Designing a minibinder against an ABM domain-containing protein

Target, an ABM domain-containing protein: MKNVIVAQISVKKEFNTEFLDFAEIMVTKSNNEDGCITYRLNKDVYNDNEYLFYEEYINKEAIDFHNTSSHFIDFINKISPMLLKEPIINIY

Starting binder: MSEEVLERAKEKVRELVRGVLGDDVQIILLDAEEVSEEVVRFDILAVKLGDDGINYYEPVVVEVPKKQ

In silico complex, binder last:
Amino acid sequence: MKNVIVAQISVKKEFNTEFLDFAEIMVTKSNNEDGCITYRLNKDVYNDNEYLFYEEYINKEAIDFHNTSSHFIDFINKISPMLLKEPIINIY
Amino acid sequence: MSEEVLERAKEKVRELVRGVLGDDVQIILLDAEEVSEEVVRFDILAVKLGDDGINYYEPVVVEVPKKQ
């Protein structure tokens, strides 16, 4: 069983640059987690303010660690006012 | 469906997507569903590294036959 998360994020256009600055930190710190196999930010081809995090973890415990980490919590708090709508989360 | 059939179908999807989007596309297979005894549907992410150093994605749905 793969532990793959796909998170789709819609950002208010005036916050695109600021969002990307915080996202870079998030990507770096998430990839340093022992249980994180891949953590990448991708930009929608058609929509300049639409983003996708592709996340792959070794197991459920690694996902739990990620979701409770200080860098995750800090990121969510920082970007919350920048979002157009609730993130769409799919688990594969 | 057998692992051999699935792996052949995955390879067919990769060939089709690269034929349309180019050899430099990264193909992430998210899900596969048998929609009939003869057809498999794949949900994929096609990703390309842009000239600006940013990865760009688009979701793609592809249906391929189980038989080559």

All structures and changes in binding described here are computational predictions, and none is confirmed by measurement.

Mutant 1. N55Y changes a residue on the binder's third strand that rests against target N42 and shares a backbone hydrogen bond with target K43. In terms of predicted binding, N55Y is an improvement over the starting design. The tyrosine keeps both interactions and also reaches target R40, although binder E58 loses contact with target V45. The broad ring probably covers more of the target's surface than the short amide can. N55Y is carried forward.

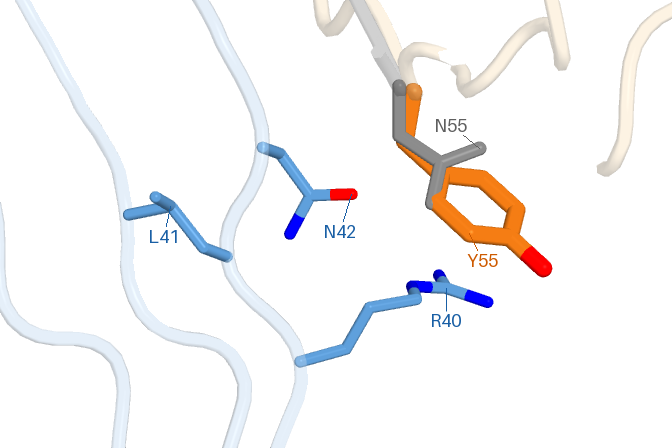
N55Y beside target R40, L41 and N42, with the old side chain in gray, the new one in orange and target residues in blue. Each close-up shows one of several predicted models, with close polar atoms joined by dashes; the discussion ignores those that don't recur across predictions.

Mutant 2. E38D shortens an acidic residue in a binder loop that has no lasting contact with the target. For this mutant, the modelled strength of binding persists. The aspartate is also clear of the target and carries the same charge, which likely explains the tie. The mutation is not kept.

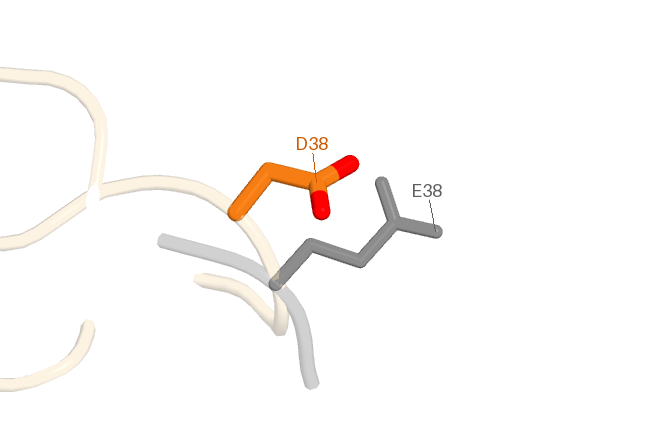
E38D, with the old binder laid onto the new pose and no target residue near enough to draw.

Mutant 3. L21V+D31L+I54W alters three parts of the binder. L21, in the first helix, has no steady partner on the target; D31, on the first strand, touches target Y92; and I54, on the third, touches target K43. The combination seems to leave predicted affinity intact. Binder V21 stays out of contact, L31 still meets target Y92, and W54 spreads over target L20, L41 and K43. Either the wider contact adds little or the other mutations offset it. None is kept.

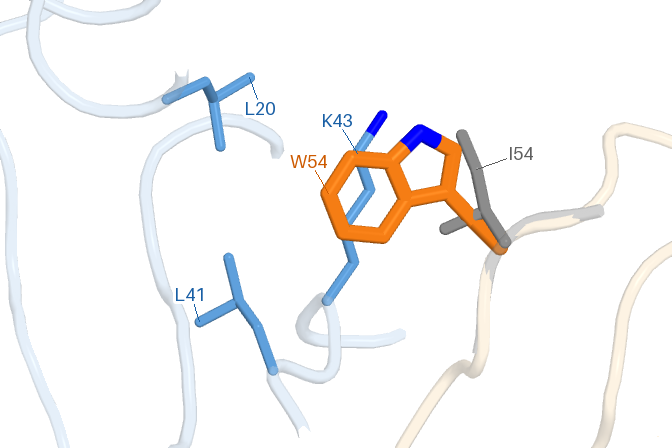
I54W with target L20, L41 and K43.

Mutant 4. L21F+Y56W+E58P changes the same helix position and two third-strand residues: Y56, which lies against target K43 and V45, and E58, which lies against target Y46. By the model's reckoning, this mutant is a far weaker binder than the best design so far. No reliable bound arrangement emerges, so its contacts cannot be read. Proline fits poorly in most strands and is a plausible cause, but the two bulkier aromatics may share the blame.

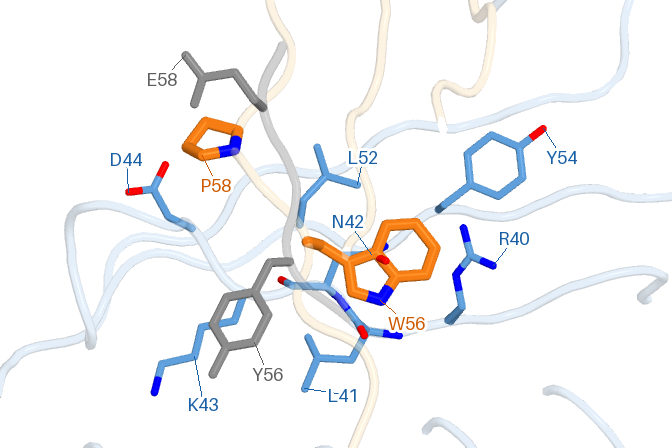
Y56W and E58P laid onto the earlier design's pose, near target R40 through D44, L52 and Y54.

Mutant 5. Y55P replaces the binder tyrosine that covers target R40 and N42 and pairs its backbone with target K43. In terms of computed binding, Y55P is a large step backward from the best design so far. The binder can no longer be placed on the target with confidence. Proline has neither an aromatic ring nor a backbone NH, so it probably removes the packing and disturbs the strand pairing together.

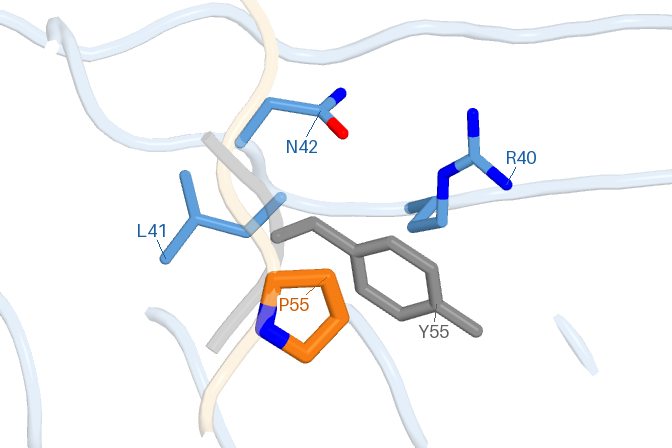
Y55P laid onto the earlier design's pose, beside target R40, L41 and N42.

Mutant 6. Y55R+Y56F changes neighbouring binder tyrosines, the first lying on target R40 and N42, the second on target K43 and V45. The predicted strength of binding shrinks sharply, and the pose is too uncertain to interpret. Y56F removes only a hydroxyl, whereas Y55R would bring a positive charge next to target R40. Repulsion is a reasonable explanation, though neither mutation is tested alone.

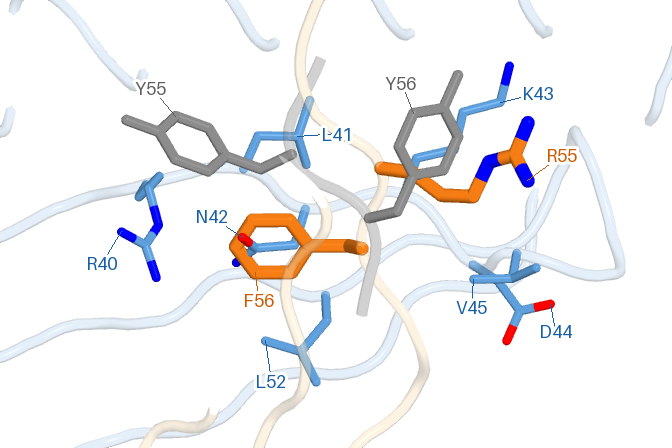
Y55R and Y56F superposed on the earlier design's pose, with target R40 through V45 and L52.

Mutant 7. Y55E+Y57L puts an acid at the position facing target R40 and N42 and also replaces binder Y57. This third-strand tyrosine touches target N42, K43, D44, Y51 and L52, and its backbone bonds to that of K43. In the prediction, the pair seems to diminish affinity greatly, leaving no trustworthy complex. Any attraction between the glutamate and target R40 apparently cannot make up for losing two aromatic rings.

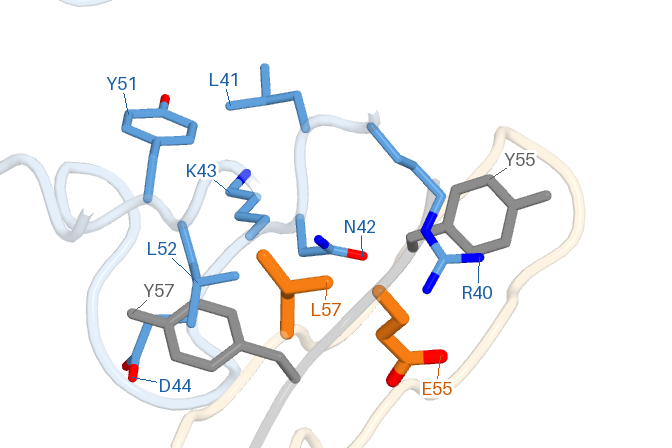
Y55E and Y57L superposed on the earlier design's pose, with target R40 through D44, Y51 and L52.

Mutant 8. Q26D changes a glutamine on the binder's first strand that only grazes target R40. By the model's reckoning, this mutant is as good a binder as the best design so far. The aspartate forms a salt bridge with target R40. Charged groups must shed some water to pair, a cost that may cancel the benefit here. The best design so far still carries only N55Y.

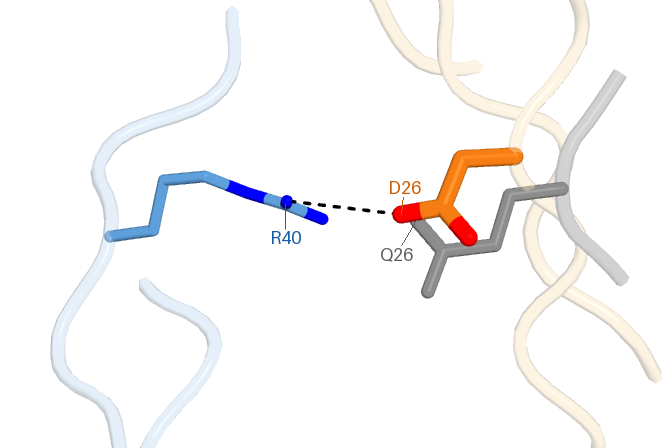
Q26D with target R40.

Mutant 9. V47N replaces a valine on the binder's second strand that sits at the edge of contact with target R40 and N42. In terms of predicted binding, V47N is a long step backward from the best design so far. The model finds no dependable pose, so contacts offer no explanation. Valine generally suits strands better than asparagine does, and the swap may unsettle the binder's sheet.

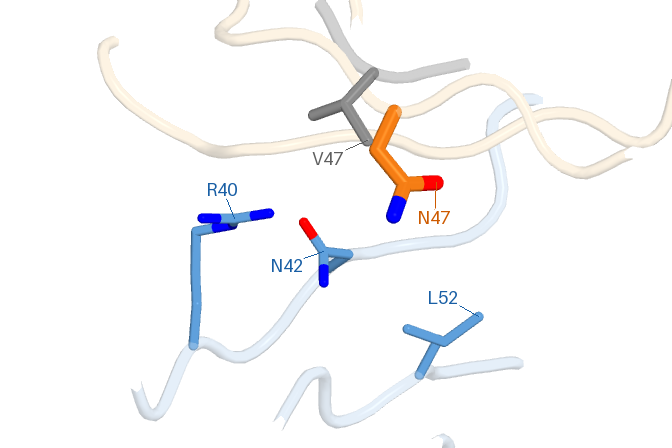
V47N with target R40, N42 and L52.

Mutant 10. L21K+Y56K+Y57L changes the binder's helix leucine, which has no steady target contact, along with Y56, on target K43 and V45, and Y57, on target N42 through D44, Y51 and L52. The computed strength of binding shrinks drastically, and no convincing complex forms. Stripping two rings from the pairing strand is a likely cause, and a lysine near target K43 may add repulsion. The individual effects cannot be separated.

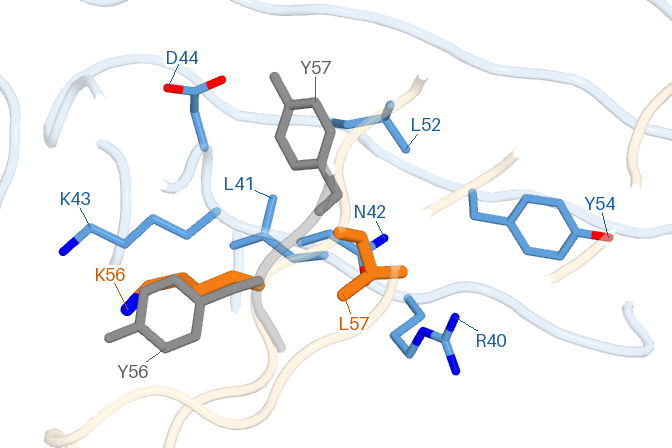
Y56K and Y57L laid onto the earlier design's pose, near target R40 through D44, L52 and Y54.

Mutant 11. I28M+P59R changes binder I28, on the first strand against target Y54, and P59, a third-strand residue without a regular target partner. The pair seems to enhance predicted affinity. Binder M28 stays on target Y54, and R59 makes new hydrogen bonds to target Q8 and Y92, while binder Y56 slips off target V45. The arginine's long reach is an appealing explanation, but removing a strand proline or adding a flexible methionine could also help. Both mutations are carried forward.

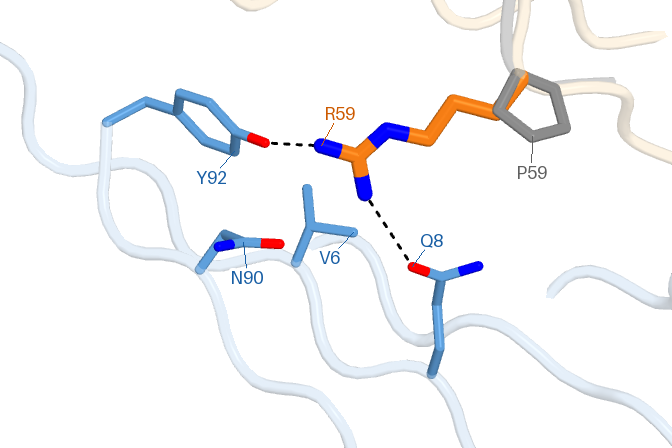
P59R with target V6, Q8, N90 and Y92.

Mutant 12. V47N is now made in the updated binder, where the valine still only brushes target R40 and N42. By the model's reckoning, this mutant is a weaker binder than the best design so far. The asparagine hydrogen-bonds to both residues, and binder Y56 regains target V45, but binder I54 loses target K43 and binder Y57 loses target Y51. The new bonds apparently do not repay the lost packing or the loss of a good strand former.

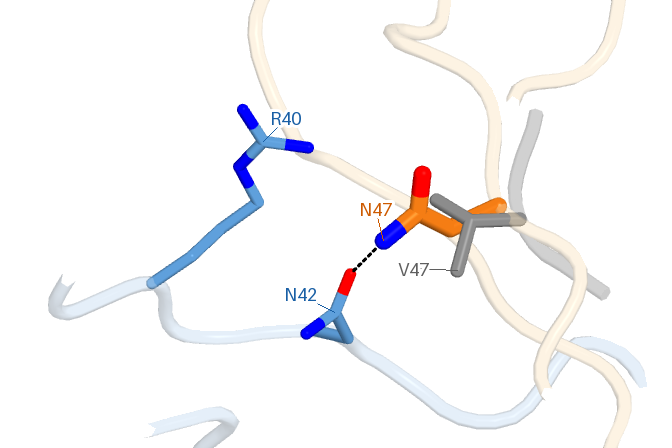
V47N with target R40 and N42.

Mutant 13. Q26D+I27L+V47N combines two first-strand mutations with that second-strand swap. Beforehand, binder Q26 hydrogen-bonds to target R40, I27 has no stable target contact, and V47 lightly touches target R40 and N42. In terms of modelled binding, the combination is an improvement over the best design so far. Target R40 now gets both a salt bridge from binder D26 and a hydrogen bond from N47. Binder Y56 regains target V45, although Y57 loses target Y51 and a backbone bond to target V45, and R59 loses its bond to target Q8. Since Q26D alone is neutral in an earlier background and V47N alone is harmful, the two may cooperate around the arginine, though I27L could also contribute through the binder's fold. All three are carried forward.

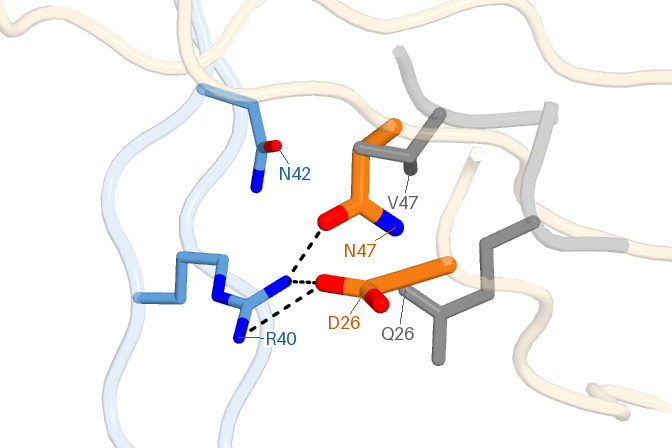
Q26D and V47N with target R40 and N42.

Mutant 14. Y56Q+Y57M+R59K rewrites much of the binder's third strand, where Y56 touches target K43 and V45, Y57 covers target N42 through D44 and L52, and R59 bonds to target Y92. The expected strength of binding shrinks greatly. Binder Q56 scarcely reaches the old partners, M57 keeps the tyrosine's neighbours and adds a backbone bond to target V45, and K59 turns to target Q8 and L52. Binder D52 even gains a salt bridge to target K43, and I54 reaches target L20. The contacts alone explain little of so large a loss; perhaps flexible chains fill this surface less well than rigid rings.

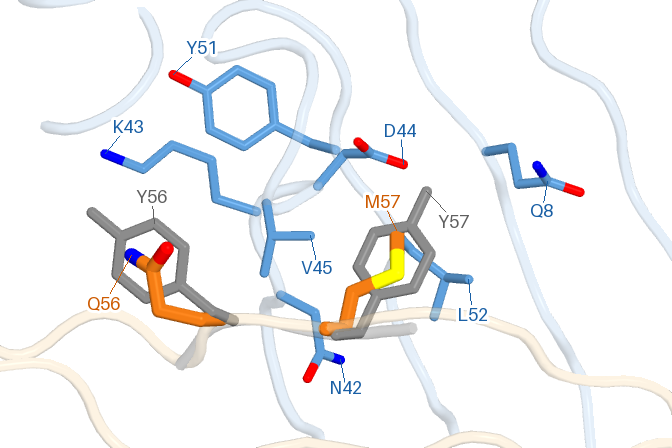
Y56Q and Y57M with target Q8, N42 through V45, Y51 and L52.

Mutant 15. L30F+Y57V+R59K changes binder L30, a first-strand residue nestled against target V6, Y54 and Y92, together with Y57, on target N42 through D44 and L52, and R59, bonded to target Y92. These mutations seem to diminish predicted affinity. Neither F30 nor K59 holds a steady target contact. Binder V57 pairs its backbone with target K43 and V45 but packs against only N42 and L52. Some contacts shift elsewhere, with binder L29 now meeting target Y92. Phenylalanine may be too bulky for the leucine's site and valine too short for the tyrosine's, though neither effect is isolated.

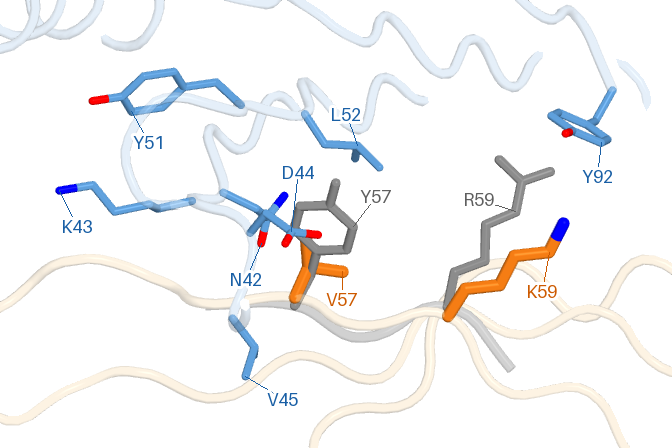
Y57V and R59K with target N42 through V45, Y51, L52 and Y92.

Mutant 16. L30M+Y57K again changes the binder leucine on target V6, Y54 and Y92 and the tyrosine on target N42 through D44 and L52. By the model's reckoning, this mutant is a much weaker binder than the best design so far. Its placement on the target is unresolved. Methionine is a fairly mild substitute for leucine, so suspicion falls mainly on the lysine, which would trade a ring for a charge beside hydrophobic target L52.

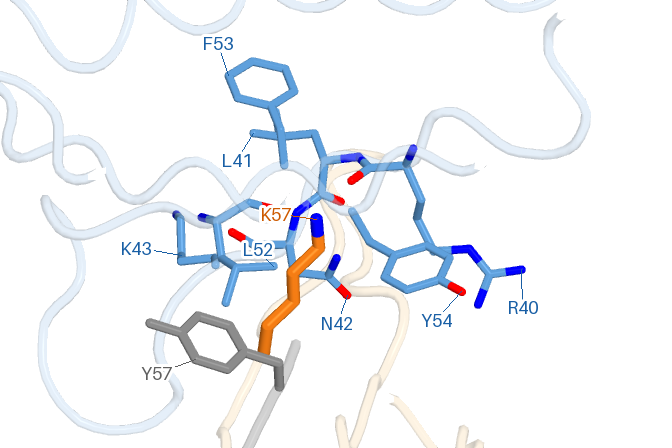
Y57K laid onto the earlier design's pose, near target R40 through K43 and L52 through Y54.

Mutant 17. L6K+E58I changes binder L6, a first-helix residue with no lasting target contact, and E58, which leans on target Y46. In terms of predicted binding, the pair is an improvement over the best design so far. Binder K6 remains out of contact, while I58 touches both target V45 and Y46, and binder Y57 recovers its backbone bond to target V45. Isoleucine is hydrophobic and favors strands, making it the likelier contributor, although an indirect effect of L6K is possible. Both are carried forward.

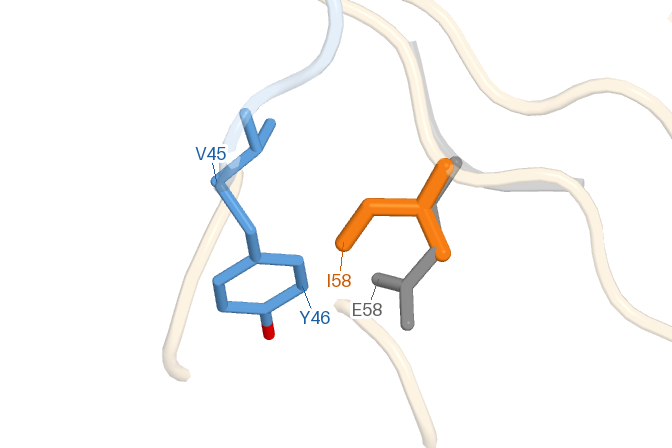
E58I with target V45 and Y46.

Mutant 18. M28E+L30S puts polar residues on the binder's first strand, where M28 touches target Y54 and L30 touches target V6, Y54 and Y92. The modelled strength of binding shrinks steeply. Binder S30 reaches only target Y92. E28 stays on target Y54 and forms a salt bridge with target R40, but that arginine loses its bonds to binder D26, N47 and Y55. The glutamate probably draws it away from those partners, while the small serine leaves a hydrophobic patch poorly covered. Neither mutation is kept.

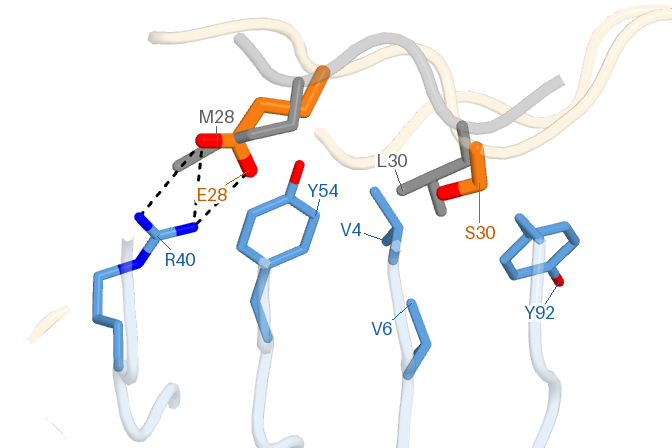
M28E and L30S with target V4, V6, R40, Y54 and Y92.

The best design overall is mutant 17, which carries L6K+Q26D+I27L+I28M+V47N+N55Y+E58I+P59R. It is predicted to bind far better than the starting design, and its interface is modelled with confidence.

Final binder: MSEEVKERAKEKVRELVRGVLGDDVDLMLLDAEEVSEEVVRFDILANKLGDDGIYYYIRVVVEVPKKQ

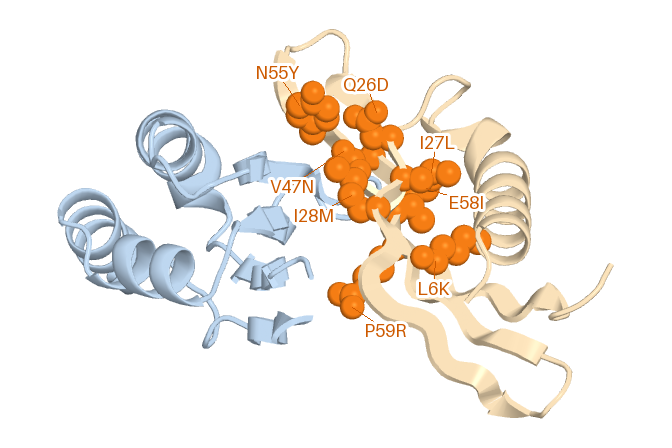
The whole final complex, with the target in pale blue, the binder in pale orange and side chains that differ from the start as orange spheres.

For this target, the predictions favor a binder strand that pairs its backbone with target K43 and V45 through positions 55 and 57 and presents large side chains along its length. Tyrosine at binder position 55, covering target R40 and N42, has the clearest support because it is tested alone. Tyrosines at 56 and 57 extend the packing over target K43 through V45 and L52; every mutant replacing either fares worse, though always with other mutations present. Further along, the favored design has isoleucine at 58 for target V45 and Y46 and arginine at 59 for target Y92, each introduced as part of a pair.

On the neighbouring strands, the predictions favor aliphatic side chains, with binder M28, L30 and L45 covering the patch formed by target V6, L52, Y54 and Y92. They also favor a coordinated set of polar partners for target R40, supplied by binder D26, N47 and Y55. They argue against proline within positions 55 to 58, against trading that stretch's rings for smaller or charged side chains, against making 28 and 30 polar together, and against asparagine at 47 on its own. A new salt bridge or hydrogen bond does not by itself improve predicted binding, so each should be weighed against the packing and bonds it displaces.